# Reading a Minibinder Interface on a DinB-like Protein

One phenylalanine in a loop of the target, a bacterial DinB-like domain-containing protein, meets side chain after side chain along the first helix of a 74-residue minibinder.

Target sequence: MVLTKEELISSLQNEVRILVHLASKVDRNQLDYRPTPKQRSTIELLRYLTIMGPNLIPAIKTGTFDGAAFGASHAAANAMNFDQVVAAIEKQSGDYAQQLGGWSDADFRGEIDMFGRKTSRGAHIVFLVLCGFAAYRTQLFLYLKACGRDELNTMNLWGGVDGPMQG

Starting binder: GYAEILRRVKRAVQAMQFIIAFGEQTDEEIFKKMFEVLEQAEELEKIVKNNPGVDVEEVRRRLKELIKEFEELQ

Computed backbone of the complex, before any changes:
């Protein structure tokens, strides 16, 4: 099955929407929580999510990972506070529409060899960015539960909304 | 041979890029060192691509050193 450009953009925008919803459940006193010493903390995970998609989409377009640009993005993200991080994540919804809306069908079907995989740009976006969002929002969801938000459930993780009976 | 070492250098660069892009390293000094090793690996790849007469065994030796340095930062 092949996604249309519009379906791919909508899927990315839906991941951003859900991620912002989950971020709204974060207790600001628990930003430094991490499940293990080598895992990102809550704030570090959210900071990383300000740079993952924005750096990967241009890299996938050109077929070239720009380490210097990624490093600069990483450093800038480390200076962000929580409110700046959430705003930067939320902004990506419009950015994906703007960036990918300009791609042709040939761009999406064109193959590149990136990270040791030769496949279409569309497939790279699905694996690296779309699935990346799904993995990391699940990581955030588990952090929230570990920090006392046991009431959060499938409606939050998959729906990006409070459940009908949550008050 | 040349084709083999070019492939190995390319794969090492790609692996380093992936670990930098998706790894969970948050120590800023270690992360910076990882970028420095990547830059050297990328330069090695450029040299090999532009010089088919390159000393394959010297490239292999340098590549092993870069991979070791990168792995020690993880």

That residue is the target's Phe115. All structures and binding effects here are computed, not measured in a laboratory. Each variant makes substitutions in the baseline, the best binder so far, and is compared with it.

## 1. Q17N and F31L

Q: Binder Gln17, in helix 1, rests against target Phe65 and Phe115; Phe31, in helix 2, against target Phe70 and His74. Does the Q17N/F31L variant gain or lose affinity?

A: It loses predicted affinity. Asn17 keeps both partners, but Leu31 leaves Phe70, and binder Lys10 loses its salt bridge to target Asp113. Neither substitution can be blamed alone.

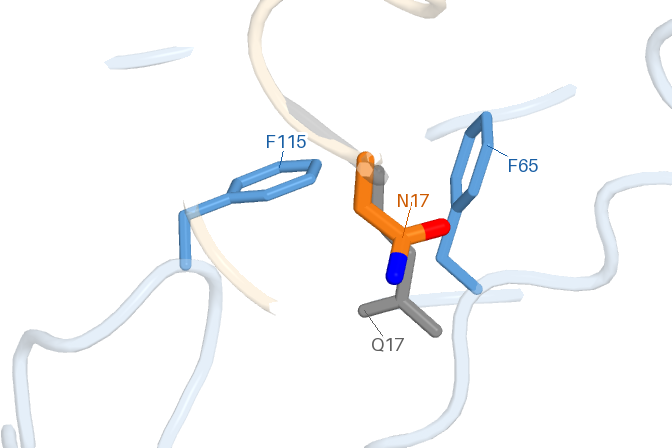
Q17N beside target Phe65 and Phe115, with the old side chain gray, the new one orange and target residues blue. Each close-up shows one of several predicted models, with close polar atoms joined by dashes; some don't hold up in repeat predictions, and the text doesn't count them.

## 2. Q25I

Q: Gln25, in the binder's loop, has no steady target contact. How does Q25I affect affinity?

A: Predicted affinity increases, and Q25I joins the baseline. Ile25 also lacks a steady partner, but binder Glu28 gains a hydrogen bond to target His74. The branched side chain may help indirectly by shaping the loop.

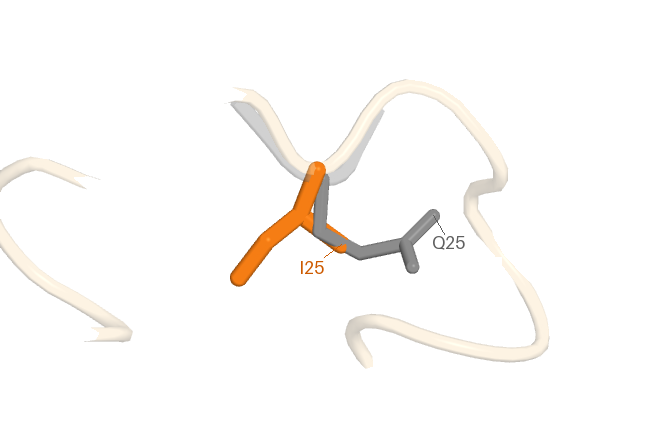
Q25I, with no target residue near enough to draw.

## 3. F31T

Q: Binder Phe31 lies against target Phe70 and His74. What does F31T do to binding?

A: Nothing notable; modelled binding holds steady, and the baseline stays. Thr31 only grazes His74, but binder Phe35 now meets Phe70, perhaps compensating.

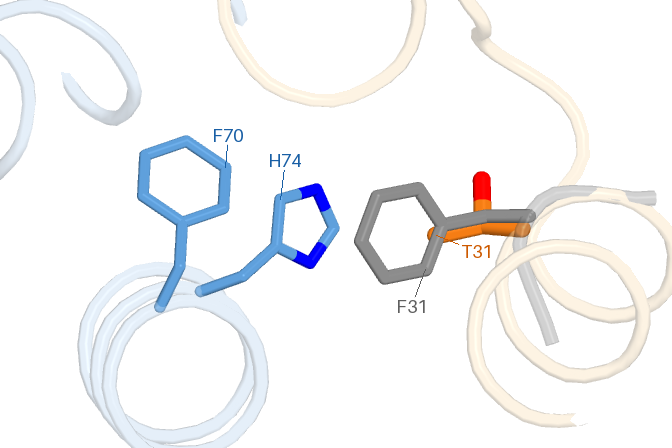
F31T beside target Phe70 and His74.

## 4. K10R

Q: Binder Lys10, in helix 1, forms a salt bridge with target Asp113. Is K10R expected to increase affinity?

A: No; little change is expected, and Lys10 stays. Arginine merely brushes target Gly63 and Asp113, suggesting that a steady bridge is dispensable.

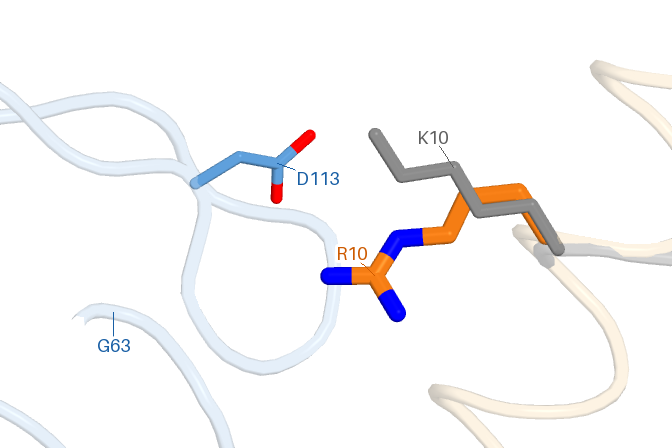
K10R beside target Gly63 and Asp113.

## 5. F22W

Q: Binder Phe22 ends helix 1 against target Leu56, Phe115 and Leu128. Is F22W neutral for binding?

A: No, it is predicted to be detrimental. Tryptophan trades Phe115 for target Gly132 and Tyr136. Its larger ring may fit less comfortably despite reaching farther.

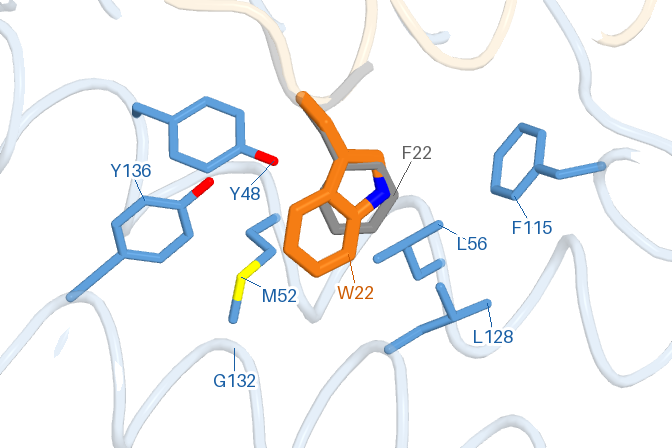
F22W among target Leu56, Phe115, Leu128, Gly132 and Tyr136.

## 6. T26P

Q: Thr26, in the binder's loop, leans on target Arg40. Does the T26P variant gain or lose affinity?

A: Neither; computed affinity is about the same, and Thr26 stays. Proline meets target Lys38 and Gln39 instead, apparently an even trade.

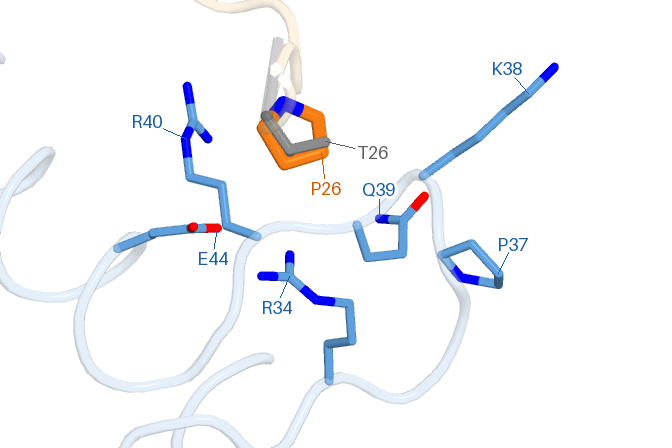
T26P near target Lys38, Gln39 and Arg40.

## 7. F18I

Q: Binder Phe18, in helix 1, touches target Phe115. How does F18I affect affinity?

A: Predicted affinity falls sharply. Ile18 still touches Phe115, but binder Lys10 and Gln14 lose their bonds to target Asp113. The flat aromatic ring may seat this stretch of helix better than a branched chain does.

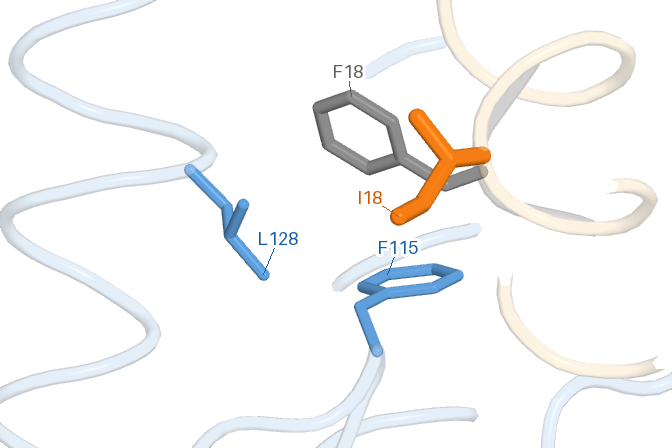
F18I beside target Phe115 and Leu128.

## 8. K10Y

Q: Binder Lys10 pairs with target Asp113. What does K10Y do to binding?

A: It weakens predicted binding. Tyrosine lies against Asp113 without complementing its charge, and binder Gln14 shifts its hydrogen bond from Asp113 to the target's Phe115 backbone. Since arginine is tolerated, the lost charge or that shift may matter more than the bridge itself.

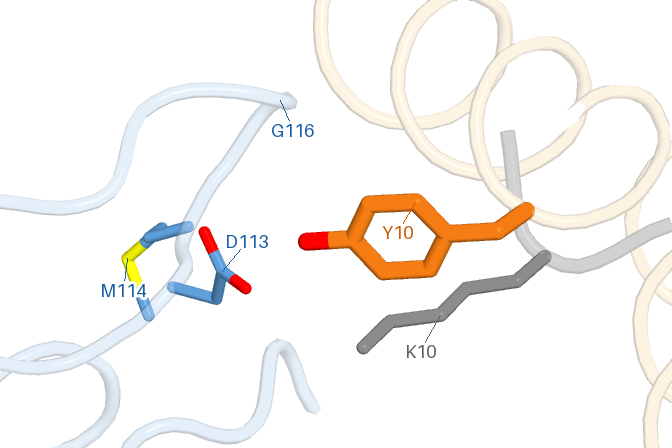
K10Y near target Asp113, Met114 and Gly116.

## 9. E24L and F31L

Q: Glu24, in the binder's loop, hydrogen-bonds to target Gln39, Gln139 and the Arg40 backbone; binder Phe31 touches target Phe70 and His74. Is E24L with F31L expected to increase affinity?

A: No; a decrease is expected. Leu24 only skims the target loop, and Leu31 keeps just His74. The lost hydrogen bonds are a plausible cost, though the substitutions are not separated.

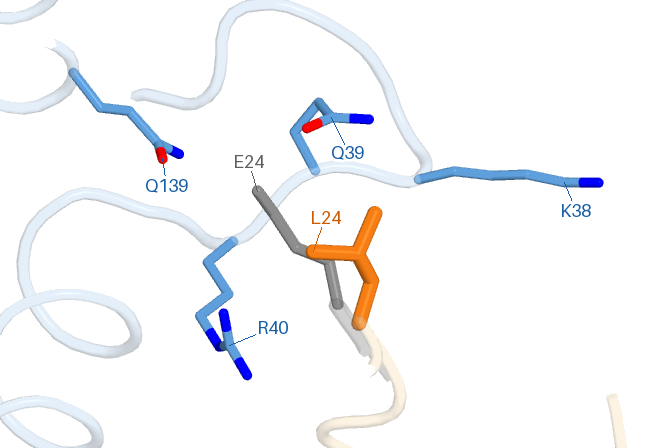
E24L near target Lys38, Gln39, Arg40 and Gln139.

## 10. Q17L

Q: Binder Gln17 sits against target Phe65 and Phe115. Is Q17L a neutral change?

A: No, it is computed to be detrimental. Leucine keeps both aromatic neighbours, yet binder Lys10 and Gln14 lose their bonds to target Asp113. Glutamine's shape or polarity may support that arrangement.

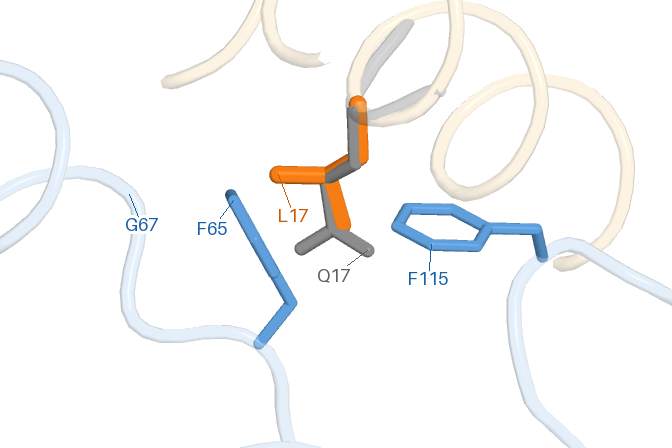
Q17L beside target Phe65, Gly67 and Phe115.

## 11. E28L

Q: Binder Glu28, in helix 2, hydrogen-bonds to target His74 and Asn78. Does the E28L variant gain or lose affinity?

A: It loses predicted affinity. Leucine touches Asn78, but its side chain cannot hydrogen-bond, which probably suits this polar patch poorly.

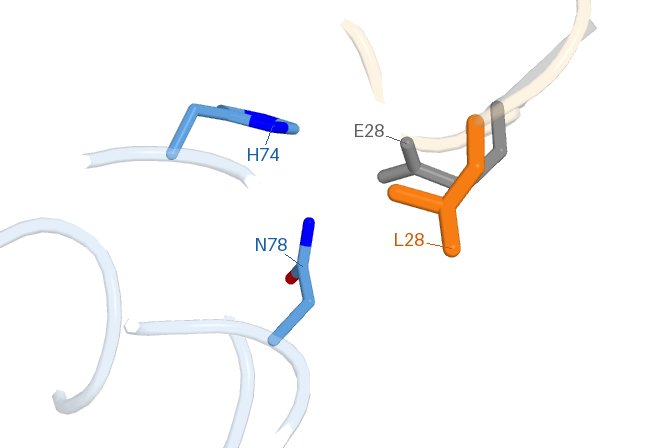
E28L beside target His74 and Asn78.

## 12. E24K

Q: Binder Glu24 bonds to target Gln39, Gln139 and the Arg40 backbone. How does E24K affect affinity?

A: Modelled affinity decreases. Lysine rests on Arg40 with none of those hydrogen bonds, and its positive charge is probably unwelcome near target Lys38 and Arg40.

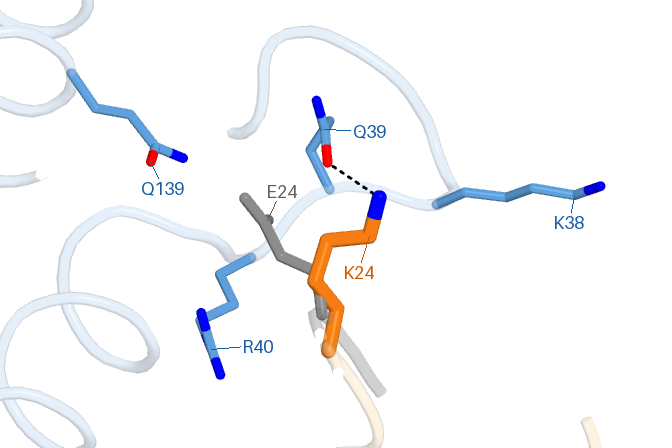
E24K near target Lys38, Gln39, Arg40 and Gln139.

## 13. F35I

Q: Binder Phe35, in helix 2, covers target Gly67 and Gly71. What does F35I do to binding?

A: It strengthens predicted binding and enters the baseline. Ile35 touches that surface only lightly, while binder Ile20 gains contact with target Phe65, and binder Ala21 with target Phe115, which binder Phe22 leaves. Less bulk may let helix 1 settle differently.

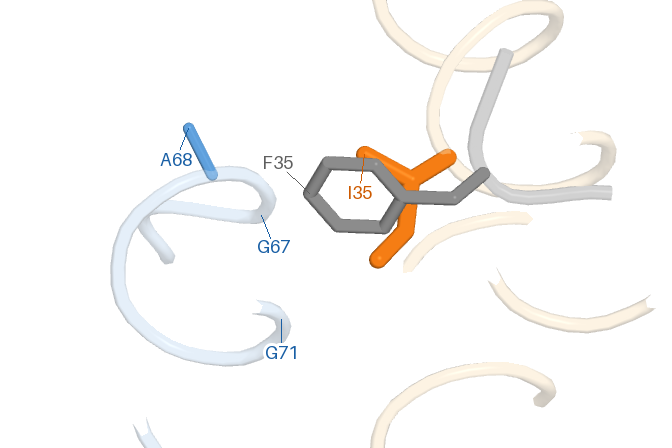
F35I beside target Gly67, Ala68 and Gly71.

## 14. F18M and E24R

Q: Binder Phe18 meets target Phe115, and binder Glu24 bonds to target Gln39, Arg40 and Gln139. Is F18M with E24R expected to increase affinity?

A: No; a decrease is expected. Met18 retains Phe115. Arg24 bonds instead to the backbone of target Lys38, close to that residue's positive charge. Repulsion, lost bonds or the missing ring could each contribute.

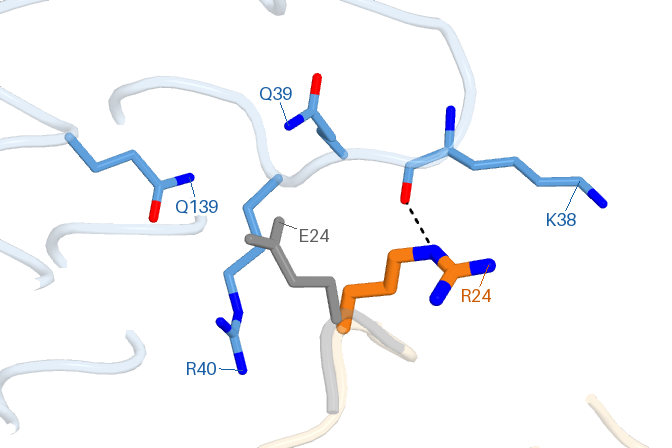
E24R near target Lys38, Gln39, Arg40 and Gln139.

## 15. K10L and F18E

Q: Binder Lys10 and Phe18 engage target Asp113 and Phe115, respectively. Is K10L with F18E neutral?

A: No, the pair is predicted to be detrimental. Leu10 has no steady partner, and Glu18 puts a carboxylate against the Phe115 ring. Either change in charge could be costly.

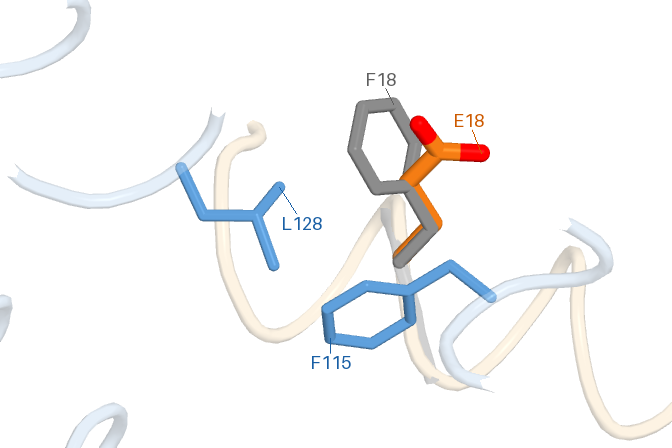
F18E beside target Phe115 and Leu128.

## 16. Q17Y and A21L

Q: Binder Gln17 and Ala21, both in helix 1, touch target Phe65 and Phe115, and Ala21's backbone bonds to target Tyr48. Does the Q17Y/A21L variant gain or lose affinity?

A: It loses a great deal of predicted affinity. Both new side chains reach target Phe70, but binder Lys10 loses its salt bridge, and binder Gln14 switches to target backbone partners. Together, the bulkier residues may displace the helix.

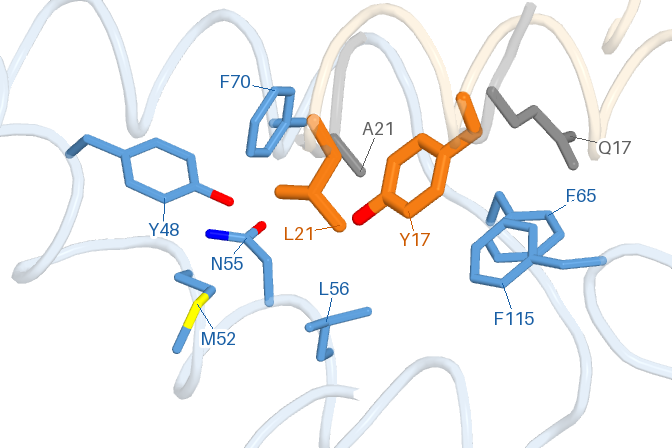
A21L and Q17Y among target Tyr48, Leu56, Phe65, Phe70 and Phe115.

## 17. A21E and F31L

Q: Binder Ala21 contacts target Tyr48, Phe65 and Phe115; binder Phe31 contacts target Phe70 and His74. How does A21E with F31L affect affinity?

A: Predicted affinity increases, and both join the baseline. Glu21 keeps the backbone bond to Tyr48, adds a side-chain hydrogen bond to it, and nestles among target Leu56, Phe65, Phe70 and Phe115. Leu31 retains both partners. Glutamate plausibly suits a greasy pocket containing a hydroxyl, though no variant isolates it.

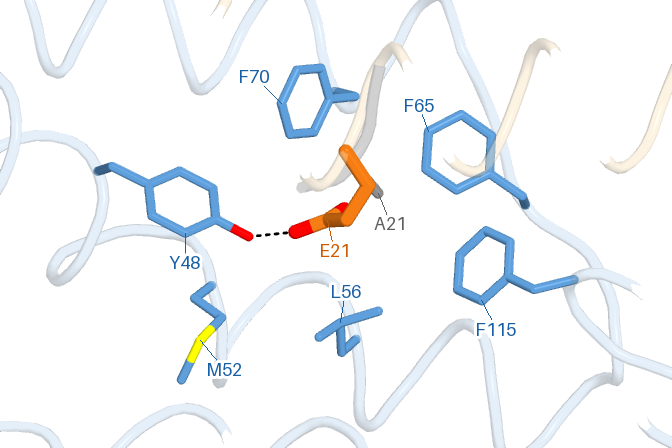
A21E among target Tyr48, Leu56, Phe65, Phe70 and Phe115.

## 18. Q14E and E24W

Q: Binder Gln14, in helix 1, bonds to target Asp113 and touches Phe115 and Gly116; binder Glu24 bonds to target Gln39 and the Arg40 backbone. What does Q14E with E24W do to binding?

A: It weakens modelled binding. Glu14 brings a like charge near Asp113, while Trp24 touches Gln39 and Arg40 without hydrogen bonds. Either could explain the decline.

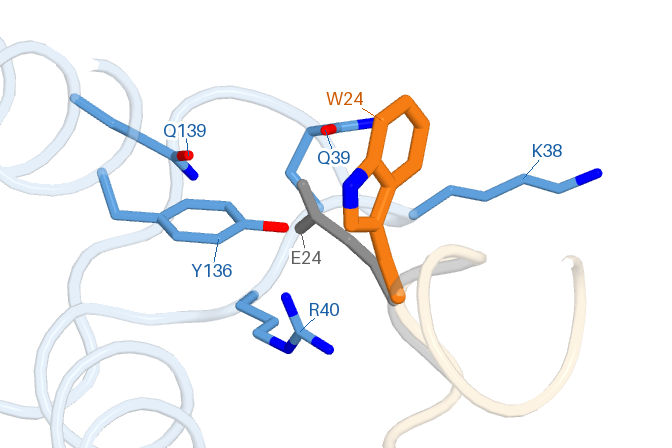
E24W near target Gln39, Arg40, Tyr136 and Gln139.

## What this target wants

The best design carries A21E, Q25I, F31L and F35I, and is predicted to bind far better than the start.

Final binder: GYAEILRRVKRAVQAMQFIIEFGEITDEEILKKMIEVLEQAEELEKIVKNNPGVDVEEVRRRLKELIKEFEELQ

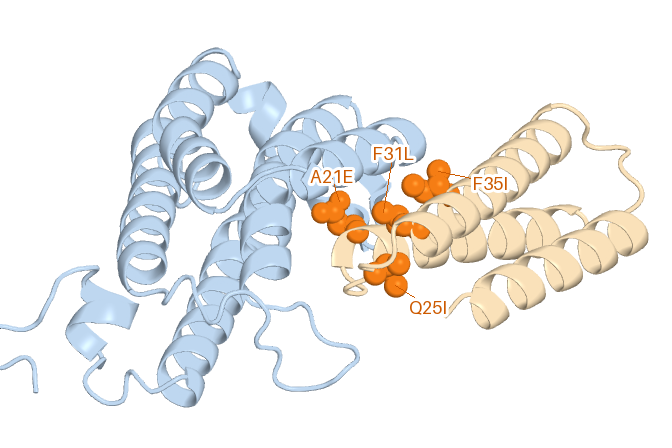
The final complex, with the target pale blue, the binder pale orange and side chains that differ from the start as orange spheres.

Along binder helix 1, the predictions favor phenylalanine at 18 against target Phe115, glutamine beside it at 17, and phenylalanine over tryptophan at 22. Facing target Asp113, they favor a positive residue at 10 and glutamine at 14. Glutamate at 21, tested only alongside Leu31, supplies a partner for target Tyr48.

In the binder's loop and helix 2, they favor hydrogen-bonding glutamates at 24 and 28 and isoleucines at 25 and 35, while position 31 needs no ring. They disfavor positive charge at 24, greasy replacements at 24 or 28, and added bulk at 17 and 21 together.